Engineer: A helical tyrosine on the target, touched by neighbouring residues of a nanobody's CDR3, marks this site on a bacterial DUF433 domain-containing protein.

The target sequence is MVTKPVPLHLDAAGVLRVGNTLVSLDSVLAAFHDGATPEETVQQYDTISLADVYAVISYYLEHQQDIDTYLAARRTQREQLRQDIETRHPPHGIRQRLLARRKQA

The starting nanobody is QVQLVESGGGLVQAGGSLRLSCAVSGRTFRLYAMGWFRQAPGKEREFVAGIKSSGGSTYVADSAKGRFTISRDNAKNSVYLQMDSLKPEDTALYYCAATYVDIIGIFRSPEGYLYWGQGTQVTVSS

Co-folded model of the target and the binder:
Amino acid sequence: MVTKPVPLHLDAAGVLRVGNTLVSLDSVLAAFHDGATPEETVQQYDTISLADVYAVISYYLEHQQDIDTYLAARRTQREQLRQDIETRHPPHGIRQRLLARRKQA
Amino acid sequence: QVQLVESGGGLVQAGGSLRLSCAVSGRTFRLYAMGWFRQAPGKEREFVAGIKSSGGSTYVADSAKGRFTISRDNAKNSVYLQMDSLKPEDTALYYCAATYVDIIGIFRSPEGYLYWGQGTQVTVSS
Repeated sequence: MVTKPVPLHLDAAGVLRVGNTLVSLDSVLAAFHDGATPEETVQQYDTISLADVYAVISYYLEHQQDIDTYLAARRTQREQLRQDIETRHPPHGIRQRLLARRKQA
Repeated sequence: QVQLVESGGGLVQAGGSLRLSCAVSGRTFRLYAMGWFRQAPGKEREFVAGIKSSGGSTYVADSAKGRFTISRDNAKNSVYLQMDSLKPEDTALYYCAATYVDIIGIFRSPEGYLYWGQGTQVTVSS
């Protein structure tokens, strides 16, 4: 028996979007964590459907570790890019000394 | 930029075994969920097996359950597909794929993967 898929799709940049819209899963879950109801969320994002918001939140509540892993991976990739930029513009002072000590170990 | 390189394909007799390897470049391998897909001539690419980024959860297509095992080695930036009890219908081009989306409904679909290898041919003779 094939289960119905959650209304999410992955765009070319690696961002999960709700339904056939540009609204990110991150935005819907941020609203949920801020206390918004699904009804309030569709008022904020007028392109998404109420059914899709309920489906996404229901999936999140049943699979929190999976979704948290996804969100953490996105944060890690953004942090890695920031660190690569700082390597091209080296920091001064204490940070530079700590990095040098780690390389000696 | 992530690059995936499959190896280990070849010709094997029915009932035999092969181990496919996929080497993944870059320093973010531990973030990726990995999948193996296969495509026979004239058919759509189909899911074979997948492994979450944590390595604790694996998924195998019904056609391969009990015969194929997926594993990963984060120290070697590699994922493996052990294929046992091979059948002629397993003949296909096998692709390794990577995503950081661990959602099962997306995880089994080619559209849920961001990076793909070029494939390694597996041919099972009767």

How do they meet?

Analyst: The structures are computed, so every effect on binding is a prediction rather than a measurement. Numbering runs sequentially along each chain, without an antibody scheme.

The binder's Tyr100 and Val101 both rest on that tyrosine, target Tyr70. Also in CDR3, Ile103 meets target Tyr59 and Ile67, and Leu114 meets target Leu10 and Gly14. In CDR1, Leu31 lies against target Thr76 and Arg27 forms a salt bridge with target Asp84. In CDR2, Lys52 pairs with target Asp66. Each round mutates the parent, meaning the best binder so far.

Engineer: What comes of p.Ile104Pro and p.Gly105His in CDR3?

Analyst: The modelled interface improves, and this becomes the parent. Gly105 has no lasting contact, whereas His105 lies against target Pro5 and Val6 and hydrogen-bonds to the Leu8 backbone. Binder Ile106 gains target His9, and binder Asp102 approaches the like-charged target Asp66. Pro104, like isoleucine, only grazes target Tyr59. It may stiffen the loop, but neither mutation is tested alone.

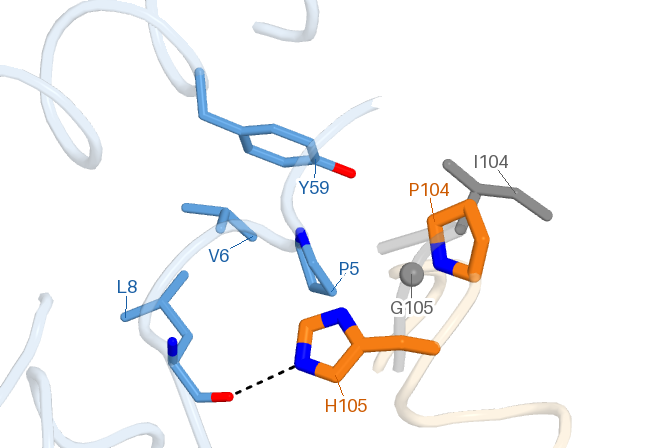
p.Gly105His and p.Ile104Pro, with old side chains gray, new ones orange, and target Pro5, Val6, Leu8 and Tyr59 blue. Dashes in these pictures mark polar contacts in a single prediction; the text goes by what most predictions agree on, which may be fewer bonds.

Engineer: And p.Leu31Phe in CDR1 with p.Leu114Ala in CDR3?

Analyst: The predicted effect is strongly negative. The parent's Leu31 sits on target Ala73 and Thr76, and its Leu114 covers target Leu10 and Gly14. The variant cannot be placed reliably, so crowding by the ring and lost packing at alanine are only possibilities.

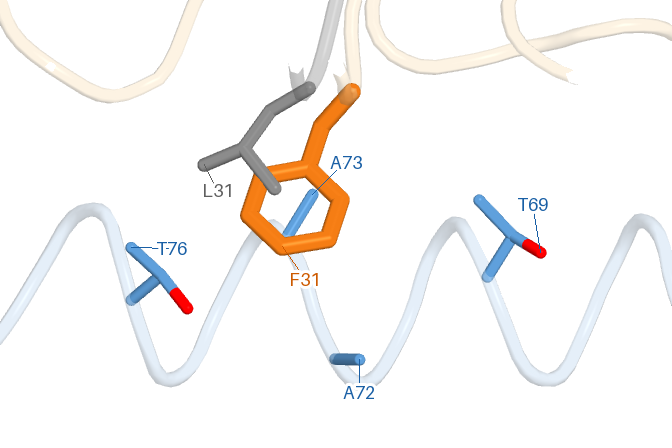
p.Leu31Phe beside target Thr69, Ala72, Ala73 and Thr76.

Engineer: What about p.Leu31Gly, p.Lys52Gly and p.Gly112Arg, one in each CDR?

Analyst: That design is far less likely to bind, by the model, and has no dependable docking. Glycines remove the side chains that meet target Ala73, Thr76 and Asp66. Arginine brings bulk and charge where binder Gly112 skims target Leu10. Any of these could be responsible.

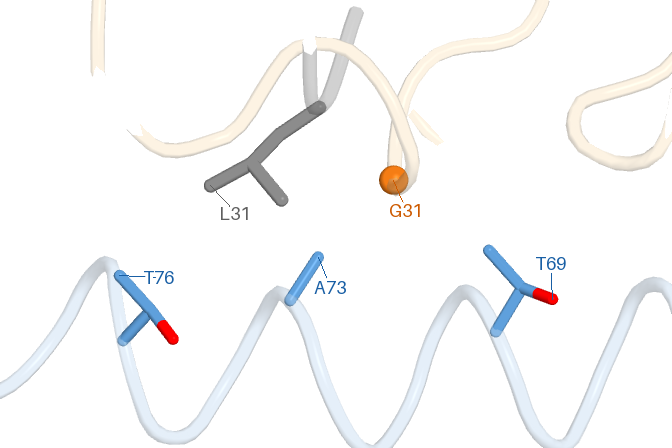
p.Leu31Gly beside target Thr69, Ala73 and Thr76.

Engineer: How do p.Lys52Ser and p.Gly112Leu fare?

Analyst: They are predicted to impair binding severely, leaving the binder's position uncertain. Serine cannot replace lysine's salt bridge to target Asp66. Leucine suits the greasy target Leu10 chemically, but the loop may need glycine's small size or backbone freedom.

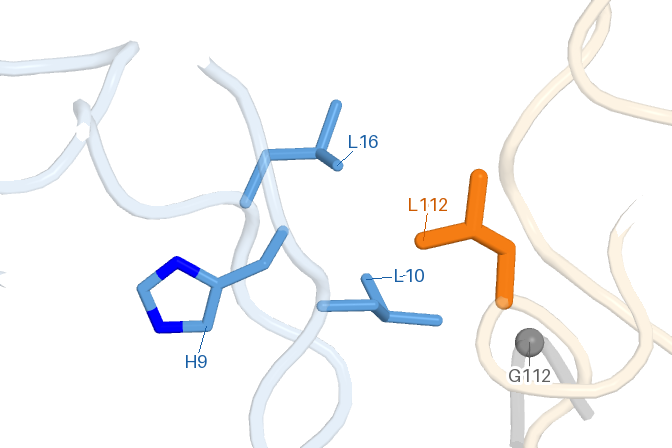
p.Gly112Leu near target His9, Leu10 and Leu16.

Engineer: Suppose the mutations are p.Arg27Lys, p.Leu31Tyr and p.Gly112Ile?

Analyst: The modelled interface deteriorates sharply, with no credible complex. This parent's Arg27 only brushes target Gln80, and lysine keeps its charge. The likelier suspects are a ring against target Ala73 and Thr76 or a branched residue beside target Leu10, though neither is isolated.

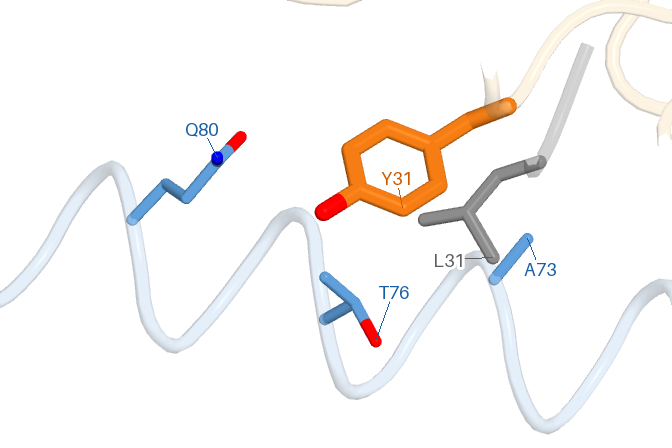
p.Leu31Tyr with target Ala73, Thr76 and Gln80.

Engineer: What do p.Arg27His, p.Lys52Tyr and p.Tyr100Trp do?

Analyst: Their predicted effect is heavily negative. The parent's Tyr100 nestles among target Gly14, Tyr70, Ala73, Arg74 and Gln77, hydrogen-bonding to Gln77 and the Gly14 backbone. Tryptophan may be too large there, and Tyr52 gives up the charge facing target Asp66. No trustworthy arrangement emerges to check either idea.

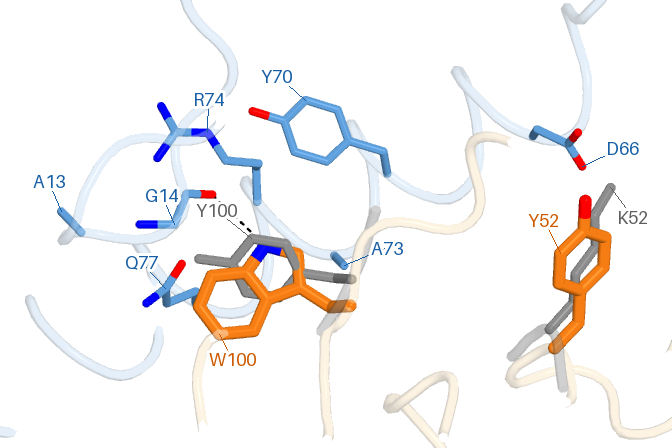
p.Tyr100Trp and p.Lys52Tyr among target Gly14, Asp66, Tyr70 and Gln77.

Engineer: Within CDR3, what about p.Tyr100Gln, p.Asp102Gly and p.His105Ser?

Analyst: This variant is less likely to bind, by the model. Gln100 keeps the hydrogen bond to target Gln77 but loses the ring's packing, and Gly102 hardly reaches target Asp66. Ser105 exchanges target Pro5, Val6 and Leu8 for a hydrogen bond to Tyr59. Binder Tyr32 gains a bond to target Gln77, but the lost nonpolar packing plausibly outweighs such gains.

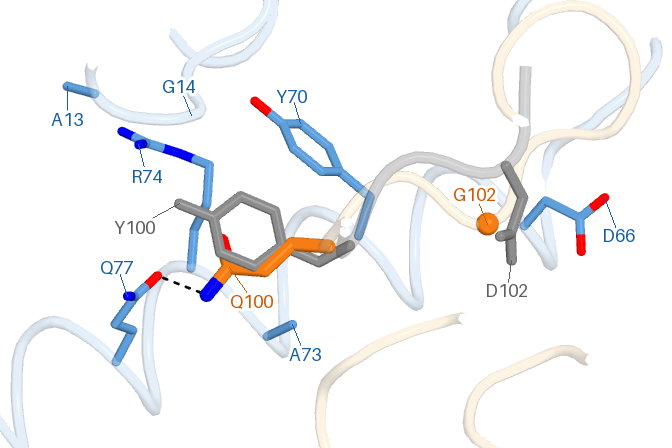
p.Tyr100Gln and p.Asp102Gly with target Gly14, Asp66, Tyr70 and Gln77.

Engineer: And p.Arg27Gln with p.His105Leu?

Analyst: The pair is predicted to impair binding greatly, and the binder finds no convincing placement. Arg27 has little contact to lose, which suggests a larger role for position 105. Leucine's side chain cannot hydrogen-bond to the target's Leu8 backbone.

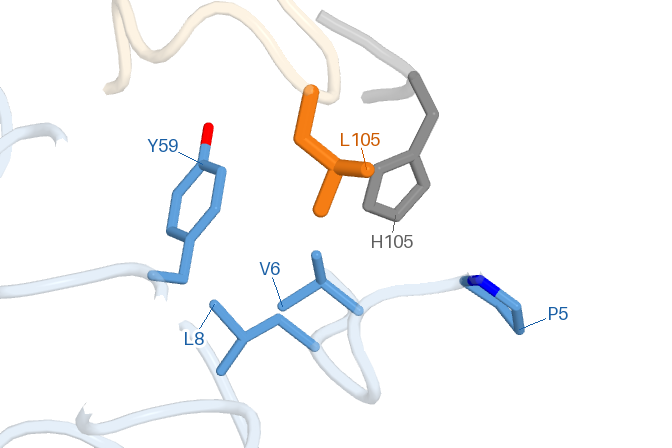
p.His105Leu near target Pro5, Val6, Leu8 and Tyr59.

Engineer: What happens with p.Tyr100Phe and p.Asp102Leu?

Analyst: The predicted effect is about neutral, and the parent stays. Phe100 retains target Ala73 and Gln77 but loses tyrosine's hydrogen bonds and other packing. Leu102 touches target Asp66 without aspartate's repelling charge. A loss and a gain may cancel, or both may matter little.

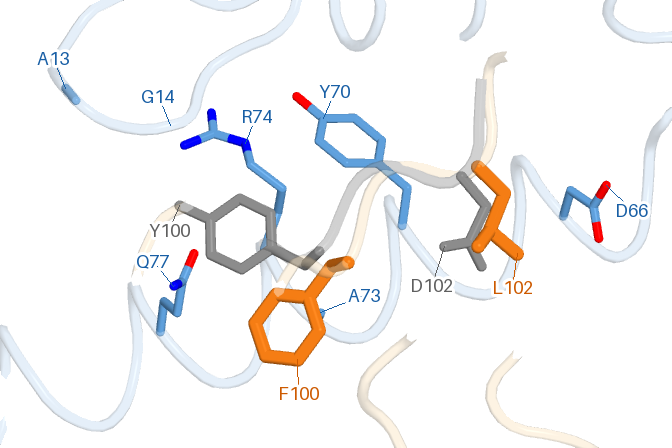
p.Tyr100Phe and p.Asp102Leu beside target Asp66, Tyr70, Ala73 and Gln77.

Engineer: How about p.Val101Asn and p.Tyr115Asp, both in CDR3?

Analyst: The modelled interface deteriorates badly, and no clear binding mode remains. The parent's Val101 fits a hydrophobic patch of target Leu10, Leu16 and Tyr70, where burying a polar amide is probably costly. Binder Tyr115 merely skims target Gln77, although replacing it could disturb the loop.

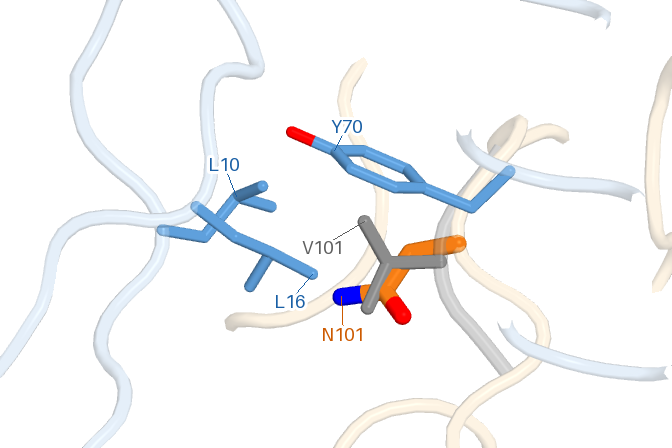
p.Val101Asn amid target Leu10, Leu16 and Tyr70.

Engineer: What follows from p.Ile103Leu and p.His105Pro?

Analyst: The predicted effect is negative. Leu103 keeps target Tyr59 and Ile67 but trades nonpolar Leu16 for charged Asp66. Pro105 only grazes target Tyr59, giving up histidine's contacts with target Pro5, Val6 and Leu8. Binder Ile106 also leaves Leu8, so a looser fit along that stretch may explain the result.

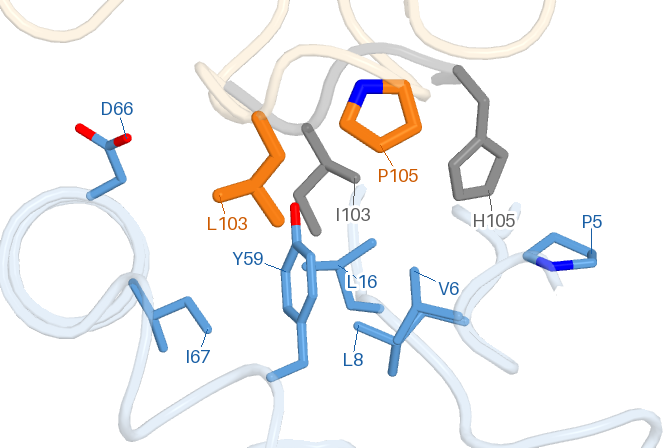
p.Ile103Leu and p.His105Pro with target Pro5, Leu8, Leu16, Tyr59 and Ile67.

Engineer: And p.Arg27Ser together with p.Tyr100Arg?

Analyst: By the model, the result is much less likely to bind, and its orientation is unresolved. Arginine replaces a well-packed ring with a positive charge near target Arg74, which may repel it. Shortening binder residue 27, near target Gln80, could contribute too.

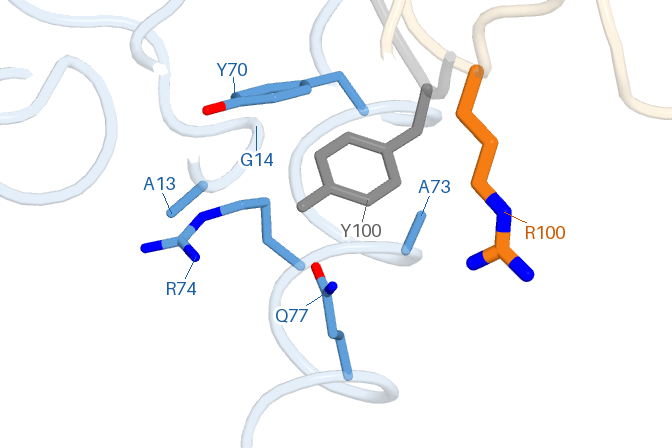
p.Tyr100Arg near target Gly14, Tyr70, Arg74 and Gln77.

Engineer: What is the outcome of p.Arg27Tyr and p.Gly112Phe?

Analyst: They are predicted to impair binding. Both rings build on faint contacts: Tyr27 settles on target Gln80, and Phe112 on target Leu8, His9, Leu10 and Leu16. However, binder His105 loses target Pro5 and Val6, and binder Asp102 stops packing against target Asp66. The added bulk may displace other parts of CDR3.

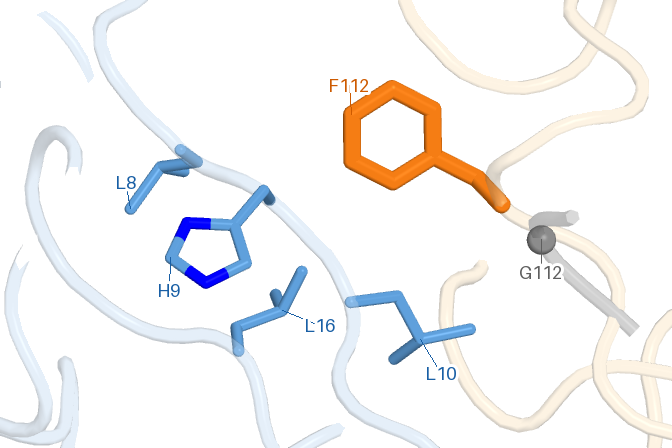
p.Gly112Phe beside target Leu8, His9, Leu10 and Leu16.

Engineer: What about p.Tyr100Ser and p.Pro104Trp?

Analyst: The modelled interface deteriorates steeply, with no reliable geometry. Serine is probably too small to fill tyrosine's place between target Gly14 and the helix carrying Tyr70. Tryptophan also removes proline's backbone constraint and adds bulk near target Tyr59.

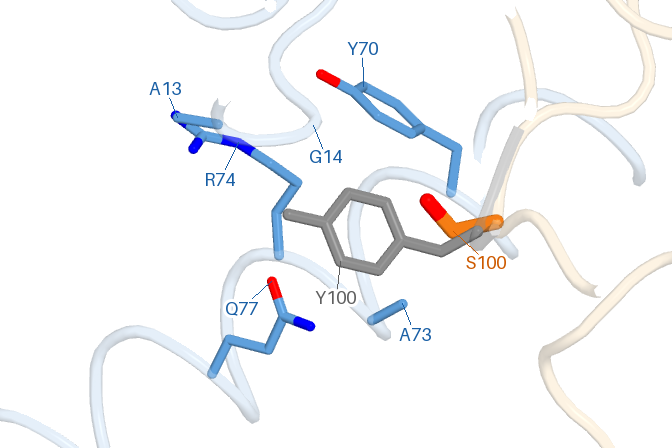
p.Tyr100Ser among target Gly14, Tyr70, Ala73 and Gln77.

Engineer: How do p.Tyr100Leu, p.Asp102Gly and p.Phe107Leu fare in CDR3?

Analyst: They are predicted to improve binding greatly, and all three pass into the new parent. Leu100 rests on target Tyr70 and Gln77 without tyrosine's hydrogen bonds. Gly102 removes the negative charge beside target Asp66, while residue 107 has no persistent contact before or after.

Elsewhere, binder Tyr32 hydrogen-bonds to target Gln77, and binder Ile103 gains target His63. Binder His105 leaves target Pro5 and Val6 to hydrogen-bond with Tyr59, and binder Val101 loses target Leu10. Relieving repulsion while keeping position 100 hydrophobic may let the loop settle. Still, Gly102 also appears in the poorer Gln100 variant, and no single mutation can take the credit.

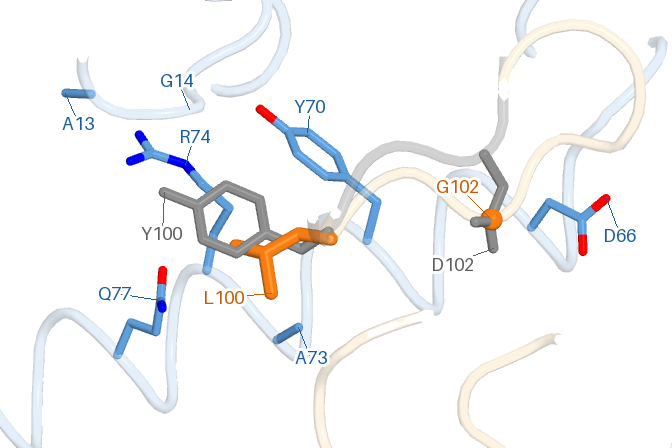
p.Tyr100Leu and p.Asp102Gly with target Gly14, Asp66, Tyr70 and Gln77.

Engineer: On that parent, what do p.Tyr32Gln in CDR1 and p.Tyr113Met in CDR3 do?

Analyst: The predicted effect is large and negative. Gln32 loses the hydrogen bond to target Gln77 and scarcely reaches Thr69 and Ala73, while Met113 loses a faint touch on target Leu10. The binder shifts, gaining some CDR3 contacts but losing its Leu31 packing and its Arg27 salt bridge to target Asp84. Tyr32 may therefore help hold CDR1 against the helix.

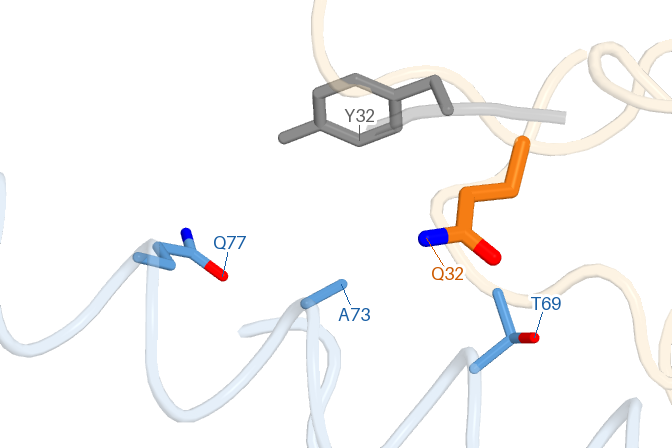
p.Tyr32Gln beside target Thr69, Ala73 and Gln77.

Engineer: And p.Leu31His, p.Lys52His and p.Val101Leu?

Analyst: The model makes this design far less likely to bind and gives it no settled position. His31 is more polar than the leucine on target Ala73 and Thr76, and mostly neutral His52 is a poor salt-bridge partner for target Asp66. Leu101 might overfill valine's place against target Leu16 and Tyr70. These effects cannot be separated.

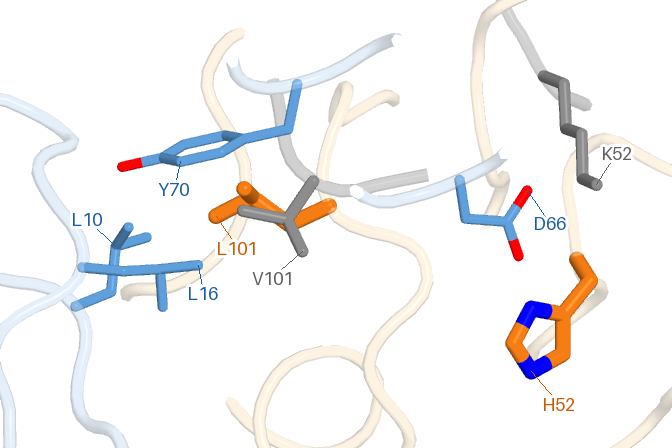
p.Val101Leu and p.Lys52His near target Leu10, Leu16, Asp66 and Tyr70.

Engineer: What comes of p.Leu100Trp, p.Pro104Ile and p.Arg108Gln in CDR3?

Analyst: The modelled interface deteriorates. Trp100 keeps leucine's partners and adds target Gly14, Ala73 and Arg74, with a hydrogen bond to the Gly14 backbone. Ile104 loses proline's light touch on target Asp66, and residue 108 stays out of steady contact. The binder shifts, and its Arg27, Leu31 and Tyr32 lose their respective interactions with target Asp84, Thr76 and Gln77. Gains in CDR3 seem to come at CDR1's expense.

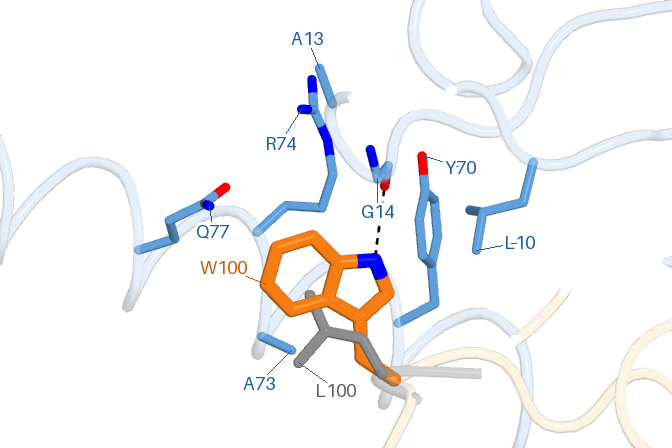
p.Leu100Trp among target Gly14, Tyr70, Ala73, Arg74 and Gln77.

Engineer: Which design is best overall?

Analyst: The design carrying p.Tyr100Leu, p.Asp102Gly, p.Ile104Pro, p.Gly105His and p.Phe107Leu is best. By the model, it is far more likely to bind than the start, and its interface is predicted with confidence.

Its sequence is QVQLVESGGGLVQAGGSLRLSCAVSGRTFRLYAMGWFRQAPGKEREFVAGIKSSGGSTYVADSAKGRFTISRDNAKNSVYLQMDSLKPEDTALYYCAATLVGIPHILRSPEGYLYWGQGTQVTVSS

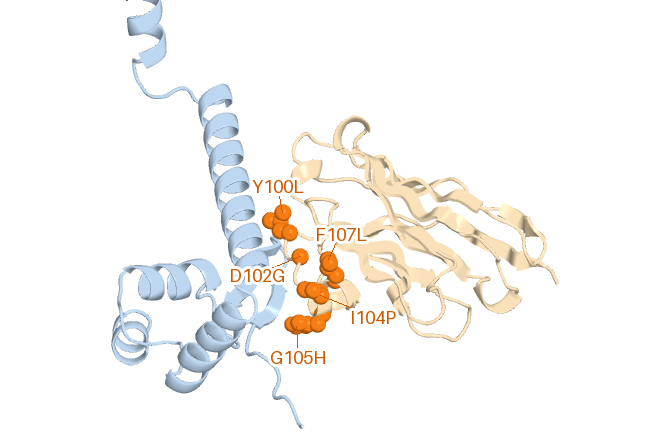
The whole final complex, with the target pale blue, the binder pale orange, and side chains that differ from the start as orange spheres.

Engineer: So what does this target want from a binder?

Analyst: The predictions favor a compact hydrophobic centre with polar anchors around it, though each preference is inferred from combined mutations. In the centre, binder Leu100 and Val101 share target Tyr70, with Val101 also reaching target Leu16. Binder Ile103 covers target Tyr59, His63 and Ile67, while leucines at binder positions 31 and 114 cover the target's Ala73 and Thr76 and its Ala12 to Gly14 stretch.

For the anchors, they favor positive charges at binder positions 27 and 52, facing target Asp84 and Asp66, and hydrogen bonds from binder Tyr32 and His105 to target Gln77 and Tyr59. The binder's Gly102, Pro104 and Gly112 probably suit the loop's shape.

They argue against tryptophan, arginine or smaller polar residues at binder position 100, a polar residue at 101, rings at 31, bulk at 112, losing the charge at 52, and possibly an acid at 102. Extra contacts at one position are not favored when the rest of the interface gives way to make them.